Scientist: What is the target, and where does the binder sit? The target sequence first: MSYNPNYPFDKEKWLTNKDKRYELSADIIESKMLIGKTKSEIKQLLGDEGNSDNSDYWNYYLGFRSGFAIIDASVLYNEFEDGKAVKIGQRET
The binder is a nanobody, and this is the starting design, our first baseline: DVQLVESGGGLVQPGGSLRLSCAASESISNIALLAWYRQGPGEQRELVAVITYNDRTAYADSVKGRFTISRDNAKNMVYLLMSNLRPEDTAVYYCNRPRQRPWGQGTQVTVSS

In silico complex, binder last:
């Protein structure tokens, strides 16, 4: 069983501790805090790590989950329609 | 928008080495995760290697111990050093942020005697 806390979203922790973002991602998804936001608003909340303004598919690095023998990089994905986020989730690379 | 352009492919003999380059049009220092993928003849595109902003790496099992991903933020470059190449490594290699579109043209690596 891996250690994987689920903390409330914290912008400072998100921006300064990229390797531990997986501790915050469930709250982002479950609270739906990004749904309906523009790309600019999401950059203000989560920062800019090279997602294209012309893309309807954005990813943010969440870290490598540590635990029993499984280490995979994860991303928070964001799908946009008409410039607004409509689907947010988490997946492995 | 950051453009990523692959180069450095070519024809090599089995057992040979080759270094692929990925040139970014802008700074990559804020890009947390960069990757190399490849697609062989008749194959689906597969992840080969990833590198994080702080130089953590992970590799597909088929290339571990033979391939090394690195990044040079000062030059806006990502590299894939391929050693002990095998015919099975023949593919078009792509540099991108994981699971992002569009894909570039890629660079062809052909391993043949």
């Amino acid at each position: 069983m891996s250690y994987n806390p689920n903390y409330p979203f914290d912008k400072e922790k998100w921006l300064t501790n990229k390797d531990k973002r997986y501790e915050l991602s469930a709250d982002i998804i479950e609270s739906k805090m990004l749904i309906g936001k523009t790309k600019s608003e999401i950059k203000q909340l989560l920062g800019d790590e090279g997602n294209s303004d012309n893309s309807d598919y954005w990813n943010y690095y969440l870290g490598f989950r540590s635990g029993f023998a499984i280490i995979d990089a994860s991303v928070l994905y964001n799908e946009f329609e008409d410039g607004k986020a409509v689907k947010i989730g988490q997946r492995e690379t | 928008d950051v453009q990523l352009v692959e180069s450095g492919g070519g024809l090599v003999q089995p057992g040979g080495s080759l270094r692929l380059s990925c040139a970014a049009s802008e700074s990559i220092s804020n890009i947390a995760l960069l990757a190399w993928y490849r697609q062989g003849p008749g194959e689906q595109r597969e992840l080969v290697a990833v590198i994080t902003y702080n130089d953590r790496t992970a590799y597909a099992d088929s290339v571990k111990g033979r391939f090394t991903i690195s990044r040079d933020n000062a030059k806006n470059m990502v590299y894939l050093l391929m050693s002990n190449l095998r015919p099975e490594d023949t593919a078009v290699y792509y540099c991108n942020r994981p699971r992002q579109r569009p894909w570039g043209q890629g660079t062809q690596v052909t391993v043949s005697s």

Colleague: The target is BamE, an outer membrane protein assembly factor from Bacteroidota, and the sequence may cover only one domain of it. The site combines a loop running from Asp48 to Ser55 with neighbouring strands that present Tyr57, Asn59, Tyr61, Phe64 and Ile71. Lys18, Asp19, Arg91 and Thr93 lie around them. So it mixes polar loop, exposed backbone and aromatic surface. Every structure and every verdict on binding here is computed; nothing has been measured. Residue numbers simply count along each chain as shown, so they won't match standard antibody numbering.

Scientist: The first mutant carries Ala32Gly, in CDR1. In the baseline, the binder's Ala32 packs against the target's Tyr61. Keep or toss, binding-wise?

Colleague: Toss; predicted binding worsens by a large margin, and the baseline stands. Gly32 only grazes Glu49 and Tyr61. Leu33 picks up Ala73 and Gln100 picks up Asn59, but neither rescues the prediction. Glycine has no side chain, so the likely cost is the small nonpolar contact with the tyrosine.

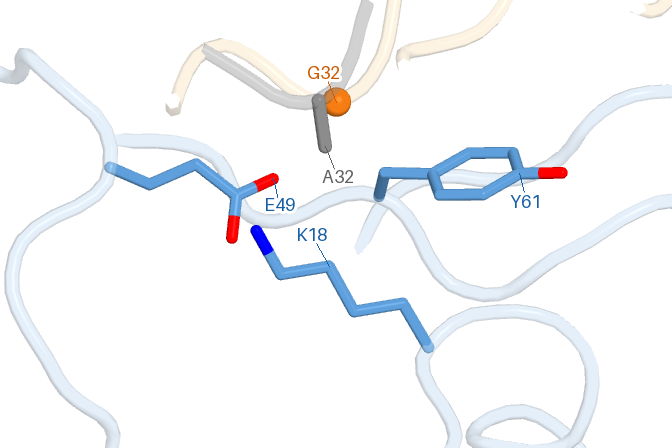
Close-up of Ala32Gly, with the old side chain in gray, the new one in orange and the target's Lys18, Glu49 and Tyr61 in blue. These views use one predicted model apiece and draw its polar contacts as dashes; the text goes by what most predictions agree on, which may be fewer bonds.

Scientist: Next is Gln100Asn, in CDR3. The Gln100 side chain hydrogen-bonds to the backbone of the target's Tyr57. Claim: this mutant and the baseline bind about equally. True or false?

Colleague: False; the mutant is predicted to bind far worse, so Gln100 stays. The model finds no dependable placement for Asn100 against the target. Asparagine carries the same amide on a shorter side chain, so lost reach is a reasonable inference.

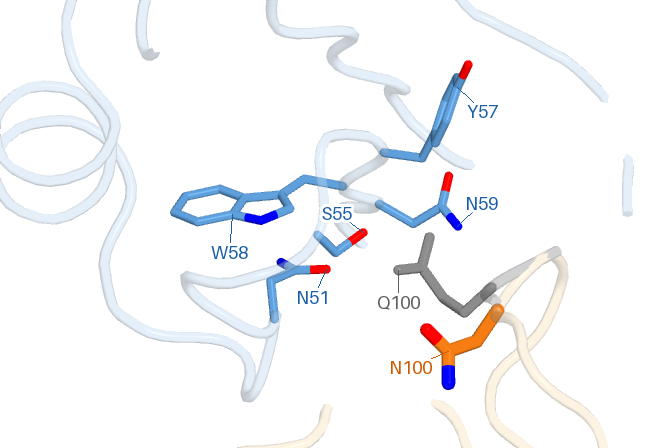
Close-up of Gln100Asn, with the target's Asn51, Ser55, Tyr57, Trp58 and Asn59 drawn.

Scientist: Now Tyr59Pro, at the end of CDR2. Tyr59 has no steady contact with the target. Is the edit likely to gain or lose affinity?

Colleague: Likely to gain affinity, by the prediction, so Pro59 joins the baseline. Pro59 doesn't touch the target steadily either. Elsewhere, Ala32 now also packs on Glu49 and Leu33 reaches Ala73, while Asp1 loses its hydrogen bond to Asn54. Those shifts are modest, and the contacts don't really explain the gain.

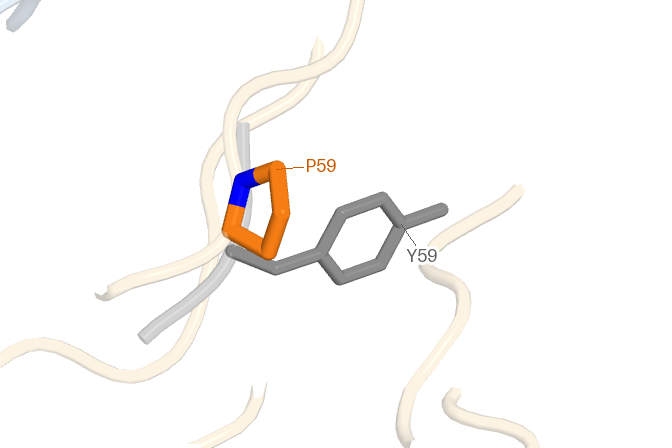
Close-up of Tyr59Pro, where no target residue is close enough to be drawn.

Scientist: Ala32Gly again, on the new baseline. Ala32 now packs on both Glu49 and Tyr61. Keep or toss?

Colleague: Toss; predicted binding worsens, and Ala32 stays. Gly32 makes a hydrogen bond to Glu49 through its own backbone, but the packing is gone, and the binder's Arg97 no longer packs on Gly50. The new hydrogen bond apparently doesn't repay the missing methyl group.

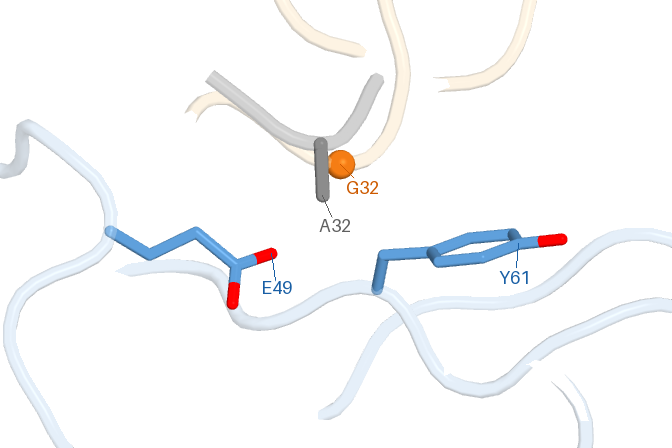
Close-up of Ala32Gly on the second baseline, with the target's Glu49 and Tyr61 drawn.

Scientist: Next, Arg101Asn, in CDR3. Arg101 makes no steady contact with the target. Claim: the mutant and the baseline bind about equally. True or false?

Colleague: False; the mutant is predicted to bind better, and Asn101 is carried forward. Its backbone now hydrogen-bonds to Ser55. At the other edge, Asp1 regains Asn54 and bonds to the backbone of Asp53, though its negative charge also sits near that aspartate's. Some packing is lost: Leu33 on Ala73, and Leu47 and Pro98 on Thr93. A smaller, uncharged residue may suit this polar stretch of loop better than arginine.

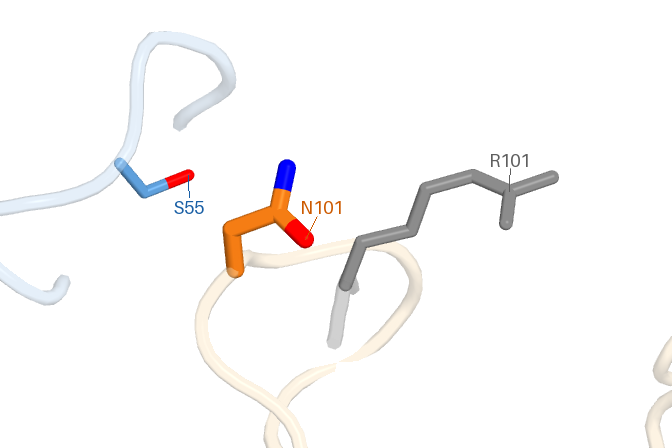
Close-up of Arg101Asn, with the target's Ser55 drawn.

Scientist: Its neighbour Arg99 is edited next: Arg99Asn. Arg99 packs on the target's Tyr57 and Arg91, and its positive charge lies close to that of Arg91. Does the edit gain or lose affinity?

Colleague: Likely to lose affinity, the model says, so Arg99 remains. Asn99 still packs on Tyr57 but no longer on Arg91. Removing the like charges might have been expected to help. The shorter side chain's smaller contact probably matters more.

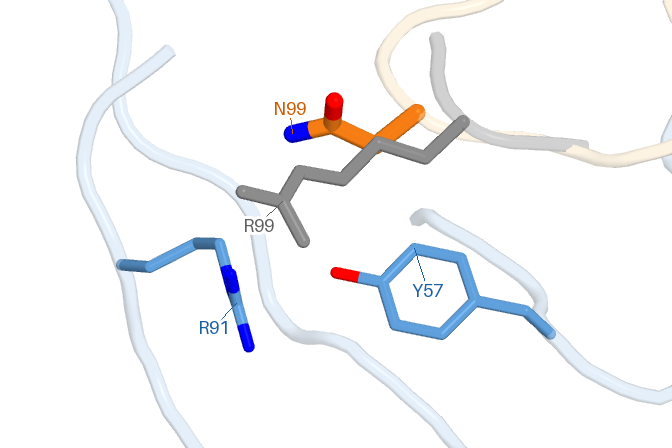
Close-up of Arg99Asn, with the target's Tyr57 and Arg91 drawn.

Scientist: Ala32Gly comes round once more, now with Asn101 in the baseline. Ala32 still packs on Glu49 and Tyr61. Keep or toss?

Colleague: Toss; predicted binding worsens, and the baseline is unchanged. Gly32 has only slight contact with the same two residues. With no other contact changes to weigh, the missing methyl group is the natural suspect.

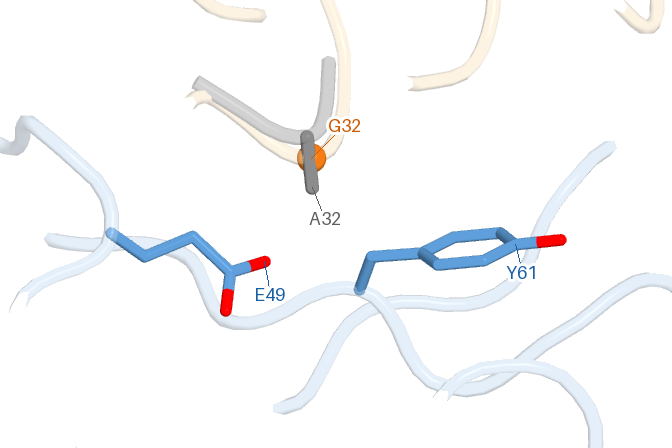
Close-up of Ala32Gly on the third baseline, with the target's Glu49 and Tyr61 drawn.

Scientist: Gln100Asn also returns. In this baseline Gln100 does more: it hydrogen-bonds to Asn51 and to the backbone of Ser52, and packs on Asn51, Ser55, Tyr57 and Trp58. Claim: the two bind about equally. True or false?

Colleague: False; the mutant is predicted to bind far worse, and Gln100 is retained. Asn100 merely brushes Asn59, and the whole binder shifts in the model. Thr52 loses Tyr61 and Tyr53 loses its hydrogen bond to Asp19, while Leu47 and Ala58 find new packing on Ile71 and Ile70. As before, the shorter side chain seems unable to replace glutamine's contacts.

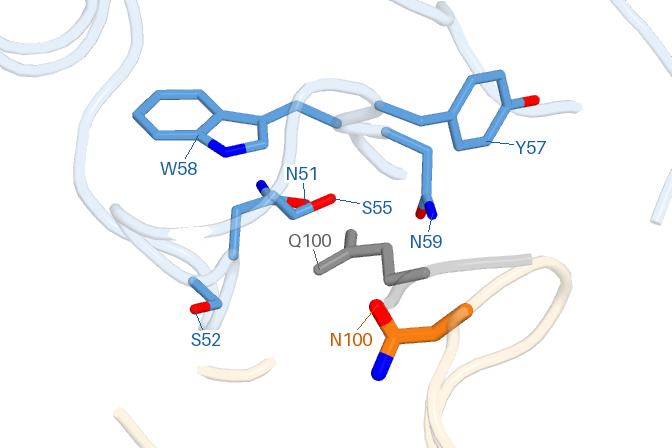
Close-up of Gln100Asn on the third baseline, with the target's Asn51, Ser52, Ser55, Tyr57, Trp58 and Asn59 drawn.

Scientist: Ala58Gln moves us to CDR2. Ala58 has only light contact with the target's Ile71 and Asp72. Would affinity rise or fall?

Colleague: Likely to lose affinity, and heavily, by the prediction; Ala58 stays. Yet Gln58 packs on Asp72 and hydrogen-bonds to the backbone of Ala73, so locally it gains. The one listed loss is Asn30's hydrogen bond to the backbone of Asp48. The contacts don't account for so large a drop, though a bulkier, polar side chain may fit poorly beside Ile71.

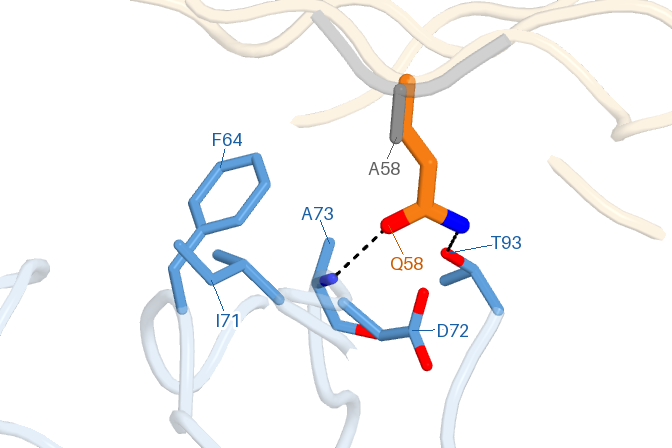
Close-up of Ala58Gln, with the target's Phe64, Ile71, Asp72, Ala73 and Thr93 drawn.

Scientist: Asn54Asp is a small change in CDR2. Asn54 hydrogen-bonds to the target's Asp19. Keep or toss?

Colleague: Toss; predicted binding worsens by a wide margin, and Asn54 is kept. Asp54 places a negative charge near Asp19, which is also negative, and the hydrogen bond disappears. Tyr53 loses its bond to Asp19 too, and Thr52 loses Tyr61 and Phe64. New packing by Leu47 and Val50 on the isoleucines doesn't compensate. Charge repulsion is the likely reason.

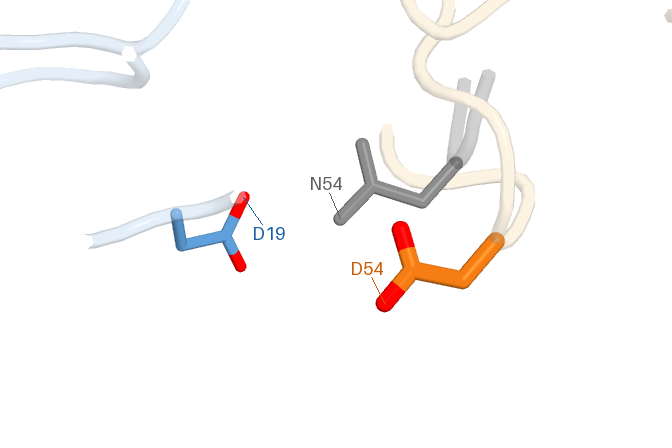
Close-up of Asn54Asp, with the target's Asp19 drawn.

Scientist: Back to CDR3 for Pro98Gly. The backbone of Pro98 hydrogen-bonds to the target's Asn59. Claim: the mutant matches the baseline. True or false?

Colleague: False; the mutant is predicted to bind far worse, so Pro98 remains. Gly98's backbone bonds to Arg91 instead of Asn59. Asp1 loses its link to the backbone of Asp53 and Asn30 its link to Asp48, although Leu33 gains Thr93. Glycine is more flexible than proline and has no side chain, so this stretch may be held less firmly.

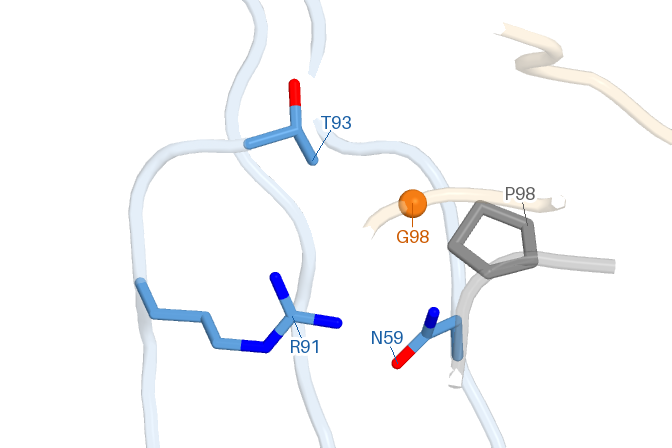
Close-up of Pro98Gly, with the target's Asn59, Arg91 and Thr93 drawn.

Scientist: Asn101His follows. Asn101 hydrogen-bonds to Ser55 through its backbone. Does the edit gain or lose affinity?

Colleague: Likely to lose affinity, according to the prediction, and Asn101 stays. His101 has no steady contact with the target, and Arg99 stops packing on Tyr57. Arg97 shifts its hydrogen bonding from Gly50 to Glu49 and Asn51, and Leu33 gains Ala73. Histidine's bulkier ring may not fit as well beside Ser55.

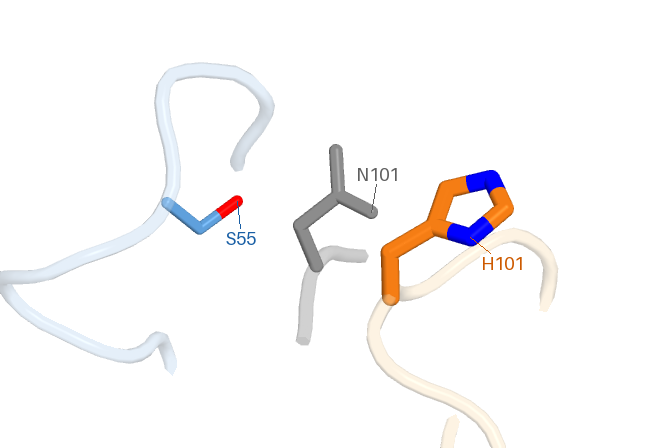
Close-up of Asn101His, with the target's Ser55 drawn.

Scientist: Arg99 is edited again, this time as Arg99Leu. Arg99 packs on Tyr57 and Arg91, with the two arginine charges close together. Keep or toss?

Colleague: Toss; predicted binding worsens greatly, and Arg99 stays. Leu99 packs on Arg91 but not Tyr57, and next door Gln100 loses its contacts with Asn51 and Ser52. Arg97 and Pro98 make new contacts with Asn51 and Thr93, without rescuing the mutant. Relieving the like charges again fails to help, so arginine's long, polar side chain seems worth its charge here.

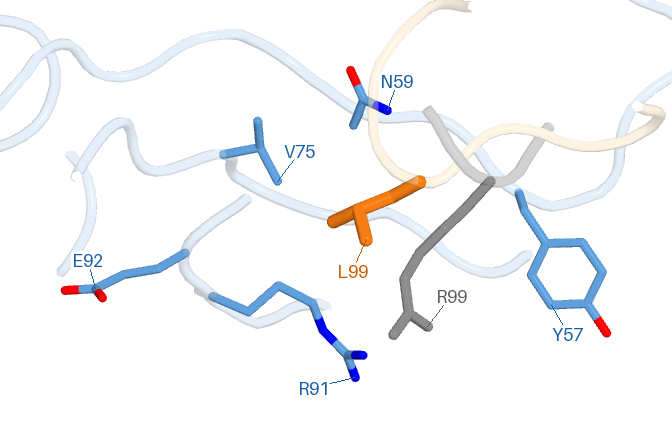
Close-up of Arg99Leu, with the target's Tyr57, Asn59, Val75, Arg91 and Glu92 drawn.

Scientist: Leu33Tyr, in CDR1. Leu33 packs on the target's Tyr61. Claim: the mutant and the baseline bind about equally. True or false?

Colleague: False; the mutant is predicted to bind far worse, and Leu33 is kept. The model can't settle Tyr33 into a reliable position on the target. Tyrosine is larger than leucine and adds a hydroxyl, so crowding is the likely trouble.

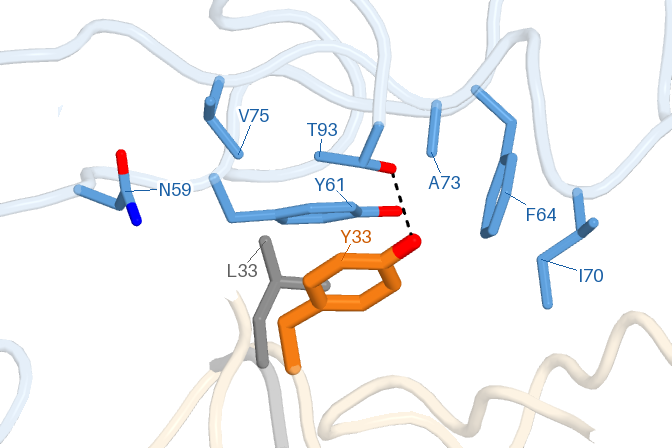
Close-up of Leu33Tyr, with the target's Asn59, Tyr61, Phe64, Ile70, Ala73, Val75 and Thr93 drawn.

Scientist: Position 98 comes up again, with Pro98Leu. Pro98 still offers its backbone hydrogen bond to Asn59. Would affinity rise or fall?

Colleague: Likely to gain affinity, by the prediction, and Leu98 enters the baseline. It keeps the backbone bond to Asn59 and also packs on Thr93. Leu47 reaches Thr93 as well, Ala58 packs on Ile71, and Arg99 trades its packing on Arg91 for a hydrogen bond to Tyr57. Arg97 loses packing on Gly50 and Asn51. The larger nonpolar side chain probably helps by covering more of the surface.

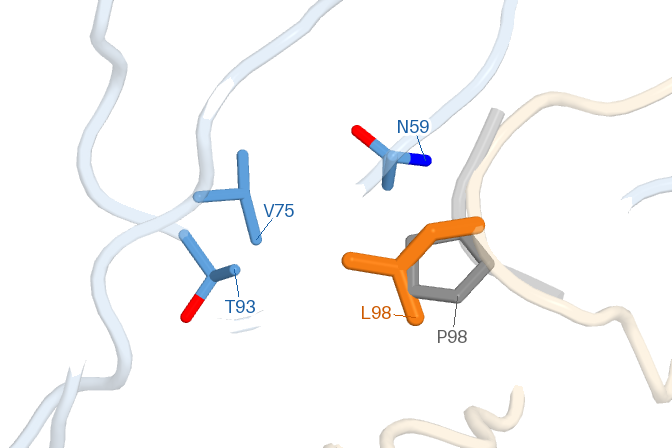
Close-up of Pro98Leu, with the target's Asn59, Val75 and Thr93 drawn.

Scientist: Then Arg56Phe, in CDR2. Arg56 packs on the target's Phe64. Keep or toss?

Colleague: Toss; predicted binding worsens sharply, and Arg56 stays. Phe56 packs on Phe64 too, so aromatic pairing alone isn't enough. Asp1 gains packing on Asp53, while Ala58 loses Ile71. Those contacts don't fully explain the size of the drop.

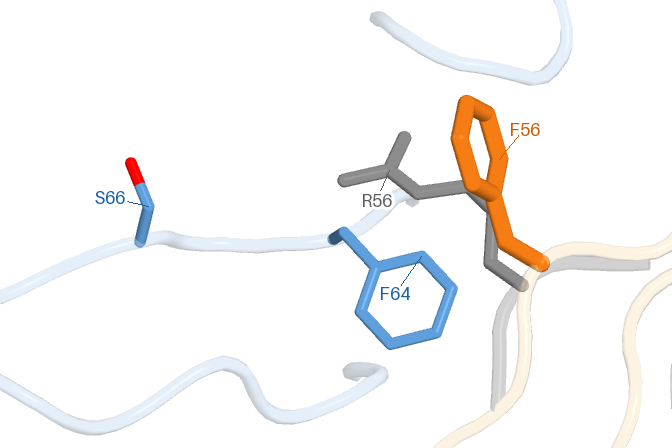
Close-up of Arg56Phe, with the target's Phe64 and Ser66 drawn.

Scientist: So which design finishes as the best?

Colleague: The one carrying Tyr59Pro, Arg101Asn and Pro98Leu, predicted to bind far better than the start. Its sequence: DVQLVESGGGLVQPGGSLRLSCAASESISNIALLAWYRQGPGEQRELVAVITYNDRTAPADSVKGRFTISRDNAKNMVYLLMSNLRPEDTAVYYCNRLRQNPWGQGTQVTVSS

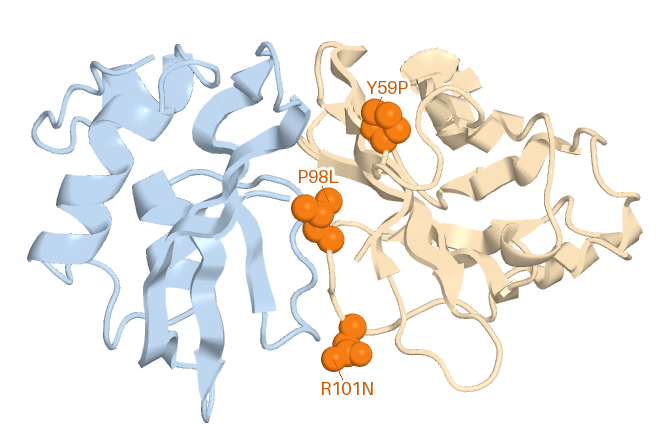
The whole final complex, with the target in pale blue, the binder in pale orange and the side chains that differ from the start as orange spheres.

Scientist: What does this target want from a binder?

Colleague: The predictions favor a CDR3 that follows the polar loop and nearby strand. Position 100 wants glutamine, since asparagine fails on both baselines tried. Position 99 wants arginine, despite Arg91 nearby; both asparagine and leucine do worse. Position 98 favors leucine over proline, and proline over glycine. Position 101 favors asparagine over arginine or histidine.

In CDR1, keep the small alanine at 32, which beats glycine on all three baselines, and leucine at 33, where tyrosine seems too big. In CDR2, keep Asn54 and avoid a negative charge facing Asp19. Ala58 and Arg56 also look worth keeping, though the reasons are less clear, and so is the benefit of Pro59, which touches nothing on the target.

Asp1, Asn30, Thr52, Tyr53 and Arg97 also make contacts in the final model, but none of them was varied, so their importance is only inferred. The broad lesson is to match size and charge closely: a new contact in the model doesn't by itself mean better predicted binding.